# Reading a nanobody interface with a Bacillaceae restriction endonuclease

The target is a restriction endonuclease from Bacillaceae, possibly just one domain of it.

Target sequence: MRVEEAQNRRLERSKIKEDFNHLFSMTNPHKRGKALENVLNNLFKNYGVLIRESFALNGTDGEGIIEQIDGVIELDNRIFLVEMKWWDKPVGVGEVSHHLVRIFNRGHACGIFISTSPFTQPAVTVCKESLSKALIVLVNLEEIYKVLDQEGDLNEYLKRKIQAAIINKEPLHFPV

Starting nanobody, numbered sequentially along the chain: EVQLVESGGGLVQAGGSLRLSCVASGITIEYKILAWYRQPPGNERDWVATILGSTTFYADSVKGRFTVSRDNAKNTLYLQMNSLEPEDTATYYCWDMFLEIWGQGTLVTVSS

A model of the two together, with the target as the first chain:
Amino acid sequence: MRVEEAQNRRLERSKIKEDFNHLFSMTNPHKRGKALENVLNNLFKNYGVLIRESFALNGTDGEGIIEQIDGVIELDNRIFLVEMKWWDKPVGVGEVSHHLVRIFNRGHACGIFISTSPFTQPAVTVCKESLSKALIVLVNLEEIYKVLDQEGDLNEYLKRKIQAAIINKEPLHFPV
Amino acid sequence: EVQLVESGGGLVQAGGSLRLSCVASGITIEYKILAWYRQPPGNERDWVATILGSTTFYADSVKGRFTVSRDNAKNTLYLQMNSLEPEDTATYYCWDMFLEIWGQGTLVTVSS
Repeated sequence: MRVEEAQNRRLERSKIKEDFNHLFSMTNPHKRGKALENVLNNLFKNYGVLIRESFALNGTDGEGIIEQIDGVIELDNRIFLVEMKWWDKPVGVGEVSHHLVRIFNRGHACGIFISTSPFTQPAVTVCKESLSKALIVLVNLEEIYKVLDQEGDLNEYLKRKIQAAIINKEPLHFPV
Repeated sequence: EVQLVESGGGLVQAGGSLRLSCVASGITIEYKILAWYRQPPGNERDWVATILGSTTFYADSVKGRFTVSRDNAKNTLYLQMNSLEPEDTATYYCWDMFLEIWGQGTLVTVSS
């Protein structure tokens, strides 16, 4: 990789970090949620893993929107459907189960669930018990920010979480 | 009923220090995203600091001088303000990001 290209990528990360910091000064919850999606997808793009930004799948014959996906990334030849949740409640079984269904209905797809709030123990257990059918990785937004703030390697961080989920059956694992 | 009650404001000389408290009732603050804002006389509210889990975020004007923290056992958010300047004079408000609830505020006056 050329020095100029590496320097430009680092400058882009600095701008993304500023946008990330700005999230925590926003008072409008709708704009804040949209801004989070943009920040995270721009970060994934900067690290070269983004396949697709937020989109909706429509049903046939006027069924309307049947699925909403916040992003899609690729790591180690696996496709991960991304769920991003700004929430003031612990993420429970219902929320993770909804994302598991999206993953399961696609066969061989994997998932990442990124939340500002913690995951409940029952939610983690459901994800763990589902690993034979659907690989899902649970991530606190704070973890992503700390990697970015410390100029760490997001791809390596995510790979360690994926390894923990597959090898140790730990869908919620805190690398470091 | 959910309430945020700020305290600890007062008159302080430039260069001095002050610690503000925000006591929450009706909610548990442990995993909430909480912030401090300030409203200088005659101006709009400005963002000061936010806490997410163990991570803190600061406006440039206060970075290095102010520290936000929380004590989950006391259900209280703190703002430690050091090296105060006259420009820090404002009513300081505690804010819960998702409930969109403000406290009543506590006045900090920094004299030159």

All structures and binding changes here are computed predictions, not measurements.

## The CDR1 and CDR2 loops

With leucine in place of the binder's Thr55, is binding a gain, a loss or neutral?

Prediction: Neutral. In CDR2, Thr55 hydrogen-bonds to the target's Glu142 and rests against it and Tyr145. Leucine gives up the hydrogen bonds but touches both residues and Lys146, so nonpolar contact may compensate. The starting design remains the parent, the design that each mutant is made from and compared with.

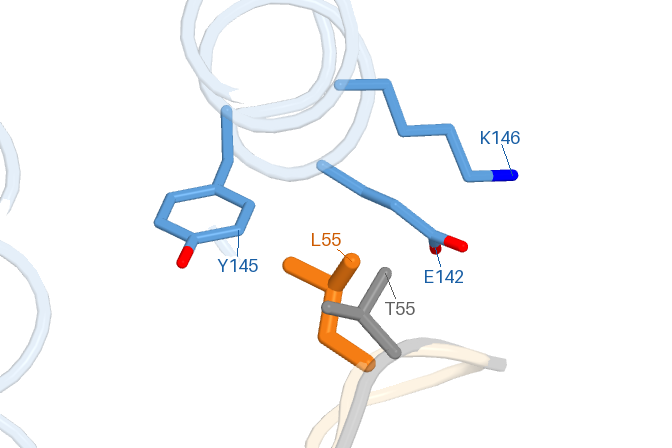
Leucine in place of Thr55 near Glu142, Tyr145 and Lys146, with the old side chain gray, the new one orange and target residues blue. Throughout, dashed lines are the polar contacts of just the one model drawn; the discussion ignores those that don't recur across predictions.

Is it true that asparagine in place of the binder's Tyr31 leaves binding unaffected?

Prediction: No, binding drops. This CDR1 tyrosine lies against the target's Asp88, Pro90 and Pro118. The mutant cannot be placed reliably, but a small amide is probably a poor substitute for a ring against prolines. Tyr31 stays.

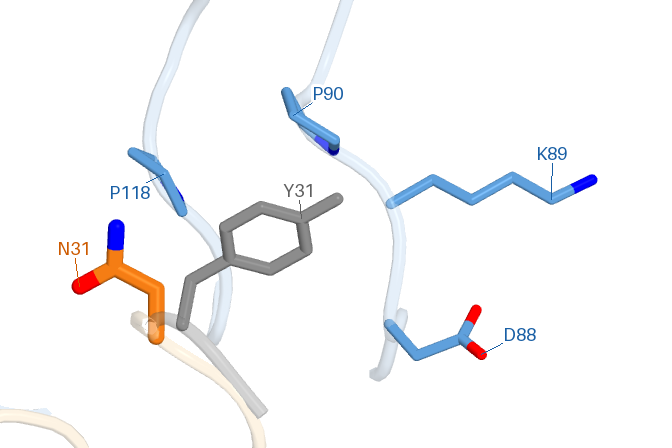
Asparagine in place of Tyr31, overlaid on the parent's pose near target Asp88, Pro90 and Pro118.

Tighter or looser binding with arginine in place of the binder's Thr55?

Prediction: Much looser. No dependable pose emerges. Although the target's Glu142 offers an opposite charge, arginine may be too long and polar to settle against Tyr145, and Lys146 could repel it. Thr55 stays.

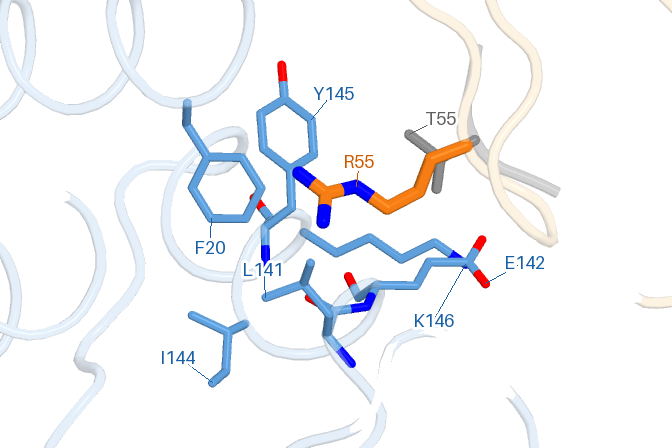
Arginine in place of Thr55, overlaid on the parent's pose near target Glu142, Tyr145 and Lys146.

Does arginine in place of Ser54 make this binder stickier?

Prediction: No, about equally sticky. This CDR2 serine hydrogen-bonds to the target's Glu142 and Lys146. Arginine keeps only the bond from its backbone to Glu142, which suggests that the serine hydroxyl is dispensable. The parent is unchanged.

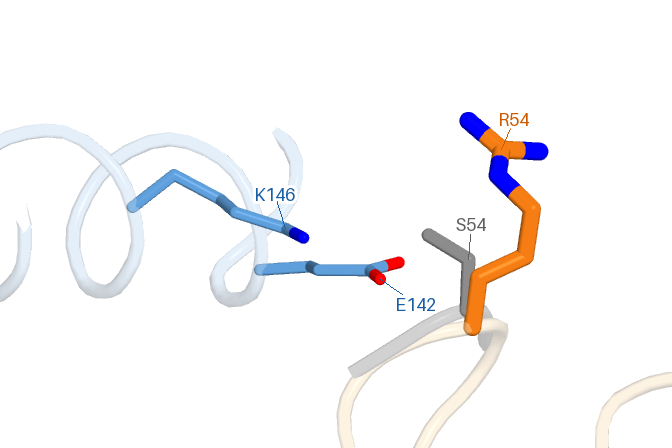
Arginine in place of Ser54, beside target Glu142 and Lys146.

## CDR3 and CDR2 around the target's Phe24

Does binding survive threonine in place of the binder's Met97, together with aspartate in place of Glu100?

Prediction: No, it weakens. In CDR3, Met97 nestles against the target's Phe24, Arg32 and Trp86, while Glu100 only grazes Thr27 and Pro29. Losing methionine's reach is a plausible cause, but the mutant's pose is uncertain and the two effects cannot be separated. Neither mutation is kept.

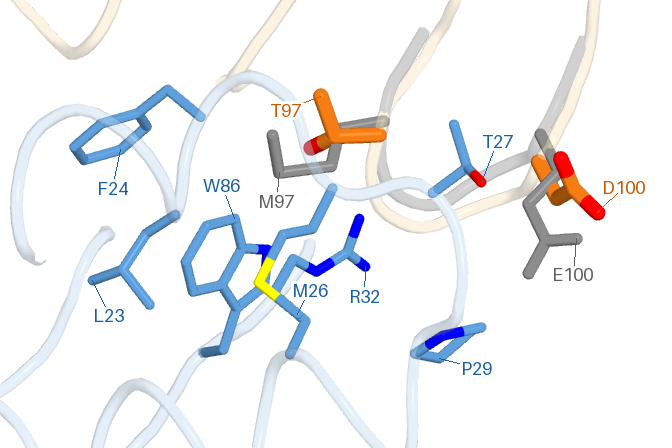
Threonine in place of Met97 and aspartate in place of Glu100, near target Phe24, Thr27, Pro29, Arg32 and Trp86.

How would you label tyrosine in place of the binder's Phe57: gain, loss or neutral?

Prediction: A large loss. Phe57, in the CDR2 region, sits against the target's Asn21, Phe24 and Tyr145. Just one added hydroxyl leaves the mutant without a reliable pose, perhaps because this aromatic patch has no room or partner for it. Phe57 stays.

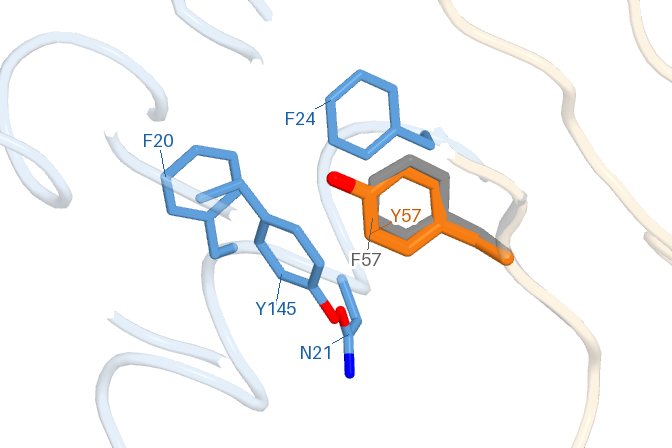
Tyrosine in place of Phe57, overlaid on the parent's pose near target Asn21, Phe24 and Tyr145.

Would glutamine in place of the binder's Met97 leave binding unaffected?

Prediction: No, binding drops. The mutant's placement is unclear. Glutamine is about as long as methionine but polar, so the site by the target's Phe24 and Trp86 seems to need more than length, probably a flexible, greasy chain. Met97 stays.

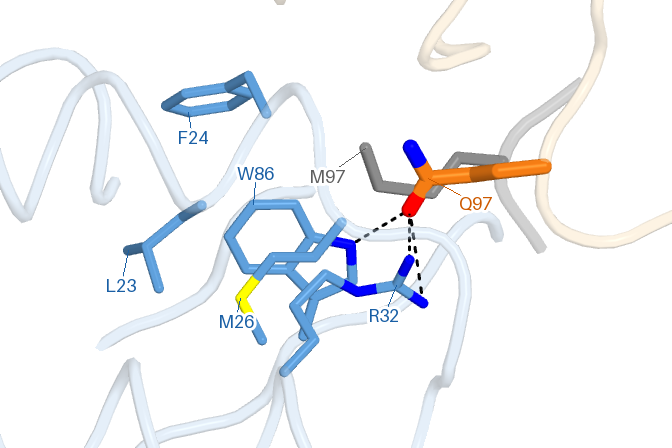
Glutamine in place of Met97, near target Phe24, Arg32 and Trp86.

Is binding tighter or looser with tyrosine in place of the binder's Thr50?

Prediction: Far looser. At the start of CDR2, Thr50 touches the target's Phe24 and hydrogen-bonds to its backbone. The mutant has no trustworthy pose, and a large ring probably crowds a spot that suits a short hydroxyl side chain. Thr50 stays.

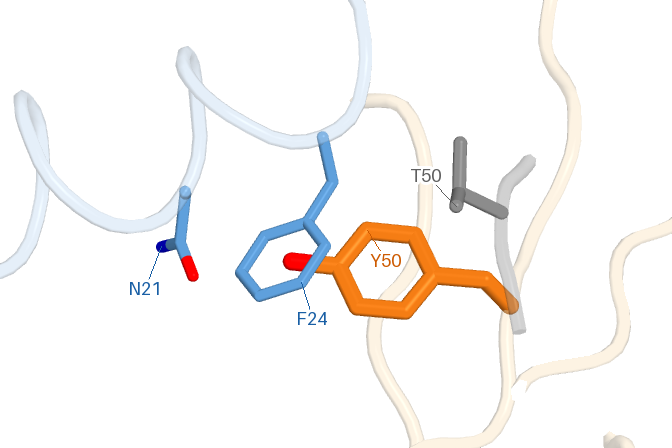
Tyrosine in place of Thr50, near target Asn21 and Phe24.

Is the binder stickier with phenylalanine in place of Thr50 and glycine in place of Trp95?

Prediction: No, far less sticky. Phenylalanine cannot supply Thr50's hydrogen bond to the target's Phe24, and glycine removes the CDR3 ring that lies on the target's Thr27. Either could be responsible, and no firm pose is available to inspect. Both are dropped.

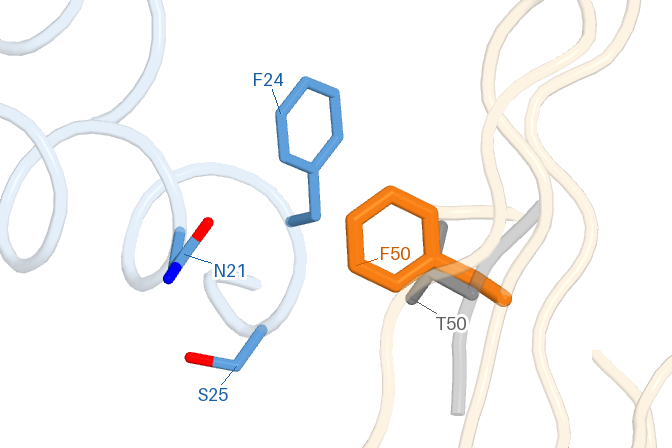
Phenylalanine in place of Thr50, overlaid on the parent's pose near target Asn21, Phe24 and Ser25.

## The target's Thr27 loop and Glu142 helix

Does binding stay intact with tyrosine in place of the binder's Trp95?

Prediction: Yes, and it improves. Both rings rest on the target's Thr27. The binder's Met97 now reaches the target's Met26, while its Lys32 trades a salt bridge with the target's Asp88 for simple contact. The smaller ring may let CDR3 settle better, though the contacts offer no clear explanation. This mutant becomes the parent.

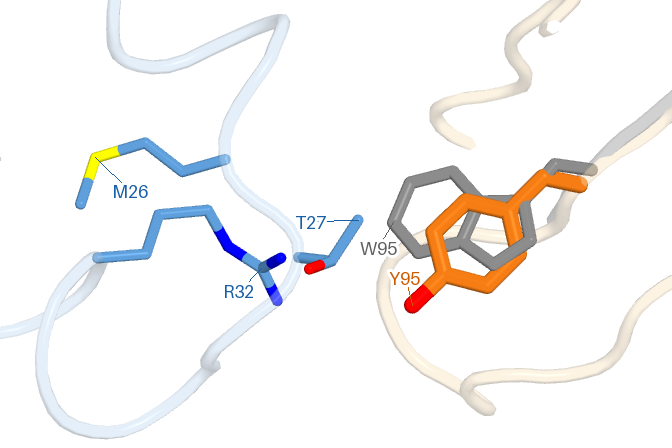
Tyrosine in place of Trp95, near target Met26, Thr27 and Arg32.

Is tryptophan in place of the binder's Leu52 a gain, a loss or neutral?

Prediction: A gain. This CDR2 leucine touches the target's Phe24, Thr116 and Glu142. Tryptophan spreads across Phe20, Phe24, Leu141, Glu142 and Tyr145 and hydrogen-bonds to the backbone of Thr116. It appears to fill a largely hydrophobic pocket that leucine leaves partly empty. Some neighbouring contacts lapse, and the binder's Lys32 regains its salt bridge. Trp52 joins Tyr95 in the parent.

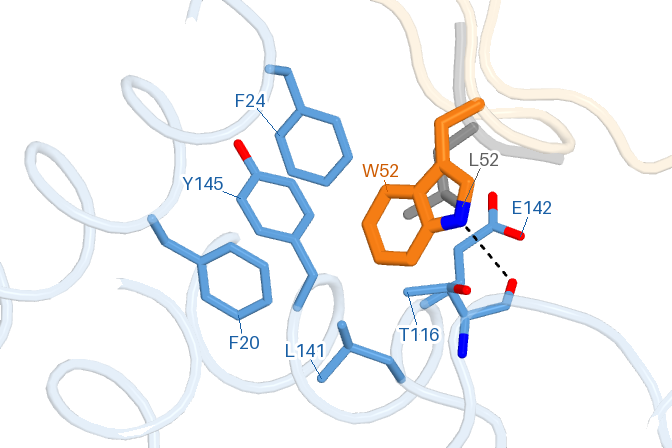
Tryptophan in place of Leu52, among target Phe20, Phe24, Thr116, Leu141, Glu142 and Tyr145.

Is it true that asparagine in place of the binder's Thr55 makes no difference to binding?

Prediction: No, binding drops sharply. Asparagine still hydrogen-bonds to the target's Glu142 and touches Tyr145, but the backbone bond to Glu142 disappears. So do the bonds from the binder's Trp52 to Thr116 and from its Ser54 to Lys146, hinting at a shifted loop. Since leucine is tolerated in the earlier parent and arginine is not, position 55 may need a compact side chain with some nonpolar surface. Thr55 stays.

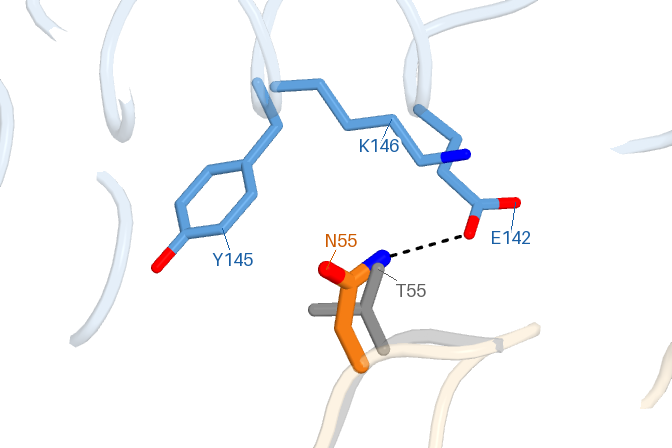
Asparagine in place of Thr55, beside target Glu142, Tyr145 and Lys146.

## CDR1, CDR3 and their neighbours near the target's Asp88

Tighter or looser with valine in place of the binder's Tyr31 and aspartate in place of Glu100?

Prediction: Much looser. Valine keeps contact with the target's Pro118 but misses Pro90, and aspartate leaves Pro29 and merely brushes Thr27. This fits a need for a broad ring at position 31, although the mutation at 100 could share the blame. Neither is kept.

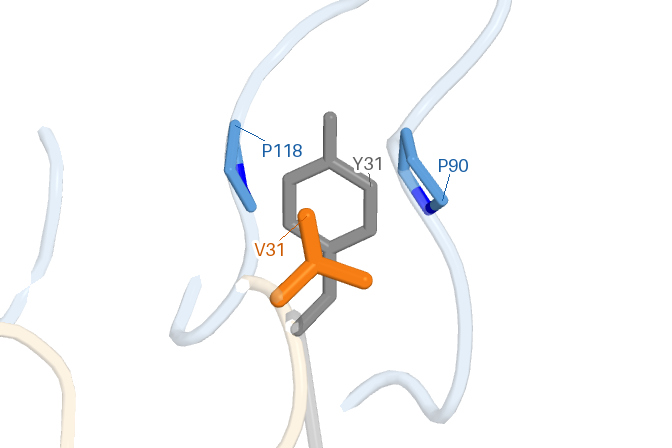
Valine in place of Tyr31, near target Pro90 and Pro118.

Does leucine in place of Phe98 make the binder stickier?

Prediction: No, less sticky. At this CDR3 position, both side chains touch the target's Trp86, Trp87 and Asp88. The binder's Tyr31 and Leu99 pick up contacts, but its Trp52 loses the hydrogen bond to the target's Thr116. The local contacts do not explain the decline. Phe98 stays.

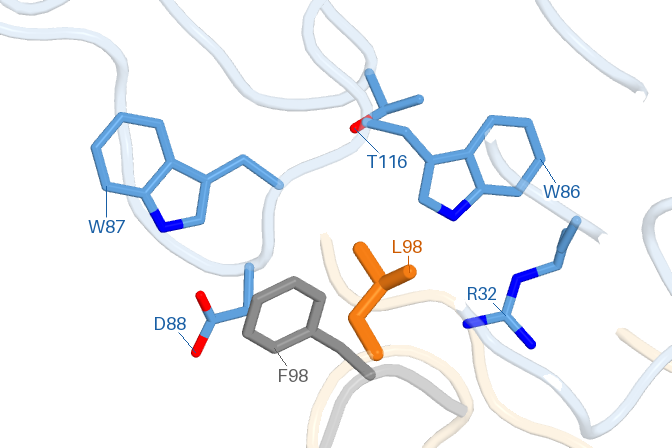
Leucine in place of Phe98, near target Trp86, Trp87 and Asp88.

Does binding survive serine in place of the binder's Gly53, together with asparagine in place of Phe98?

Prediction: Yes, and it improves. In CDR2, Gly53 hardly reaches the target's Glu142, whereas serine hydrogen-bonds to it. Asn98 leaves the target's Trp86 and Trp87 but still touches Asp88.

Elsewhere in the binder, Tyr95 gains a hydrogen bond to the target's Thr27 backbone and Ile33 meets Thr116, while Lys32 loses its salt bridge and Ser54 its bond to Lys146. Neither mutation is tested alone, so the credit belongs to the pair, and both enter the parent.

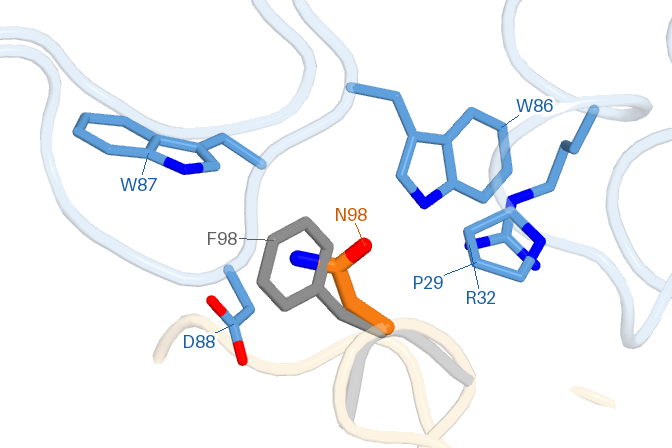
Asparagine in place of Phe98, near target Arg32, Trp86, Trp87 and Asp88.

Gain, loss or neutral for histidine in place of the binder's Lys32 and tryptophan in place of Tyr95?

Prediction: A loss. In CDR1, Lys32 lies along the target's Asp88 and hydrogen-bonds to its backbone, but the shorter histidine scarcely touches it. Tryptophan remains on the target's Thr27 without tyrosine's hydrogen bond, and the binder's Met97 exchanges the target's Ser25 and Met26 for Trp86. This agrees with the earlier preference for Tyr95, though histidine may also contribute. The parent stands.

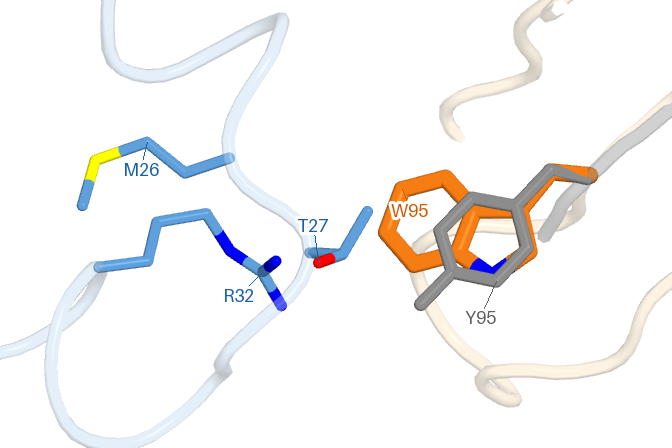
Tryptophan in place of Tyr95, near target Met26, Thr27 and Arg32.

Is binding unaffected by glutamine in place of the binder's Tyr95 and isoleucine in place of Met97?

Prediction: No, binding drops. Glutamine loses the hydrogen bond to the target's Thr27 and only skims that residue. Isoleucine keeps a backbone bond to the target's Arg32 and leans on it, but abandons Phe24, Ser25 and Met26. A new bond from the binder's Asn98 to Arg32 apparently cannot offset these combined losses. Neither mutation is kept.

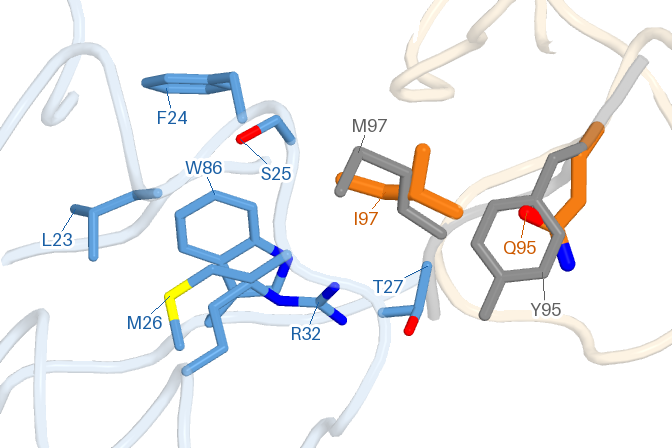
Glutamine in place of Tyr95 and isoleucine in place of Met97, near target Phe24, Ser25, Met26, Thr27 and Arg32.

## The whole interface

The best design carries Trp52, Ser53, Tyr95 and Asn98. It is predicted to bind far better than the starting nanobody, with moderate confidence in the modelled interface.

Final sequence: EVQLVESGGGLVQAGGSLRLSCVASGITIEYKILAWYRQPPGNERDWVATIWSSTTFYADSVKGRFTVSRDNAKNTLYLQMNSLEPEDTATYYCYDMNLEIWGQGTLVTVSS

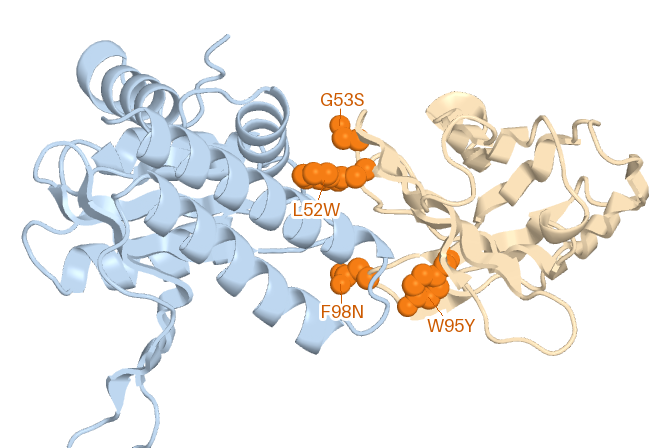
The final complex, with the target pale blue, the binder pale orange and side chains that differ from the start shown as orange spheres.

## What this target wants from a binder

The predictions favor close coverage of the target's Phe24 and its hydrophobic neighbours. On the binder, that means a large Trp52 in the pocket, a hydroxyl-free Phe57 and a flexible, nonpolar Met97. A small Thr50 hydrogen-bonds to the target's backbone, as do the untested framework residues Tyr37 and Trp47.

Around this core, they favor the binder's Tyr95 on the target's Thr27 and its Tyr31 across Pro90 and Pro118. The binder's Ser53, Ser54 and Thr55 hydrogen-bond to the target's Glu142, although Ser53 is supported only in combination with Asn98. The binder's Lys32 holds the backbone of the target's Asp88, but their salt bridge appears optional.

The predictions argue against rings at binder position 50, tyrosine at 57, arginine or asparagine at 55, leucine at 98, small side chains at 31, and polar or branched ones at 97, with some of the evidence at 31 and 97 coming from double mutants. Arginine beside the target's Glu142 brings no predicted gain at either 54 or 55, so fit seems a better guide here than opposite charge.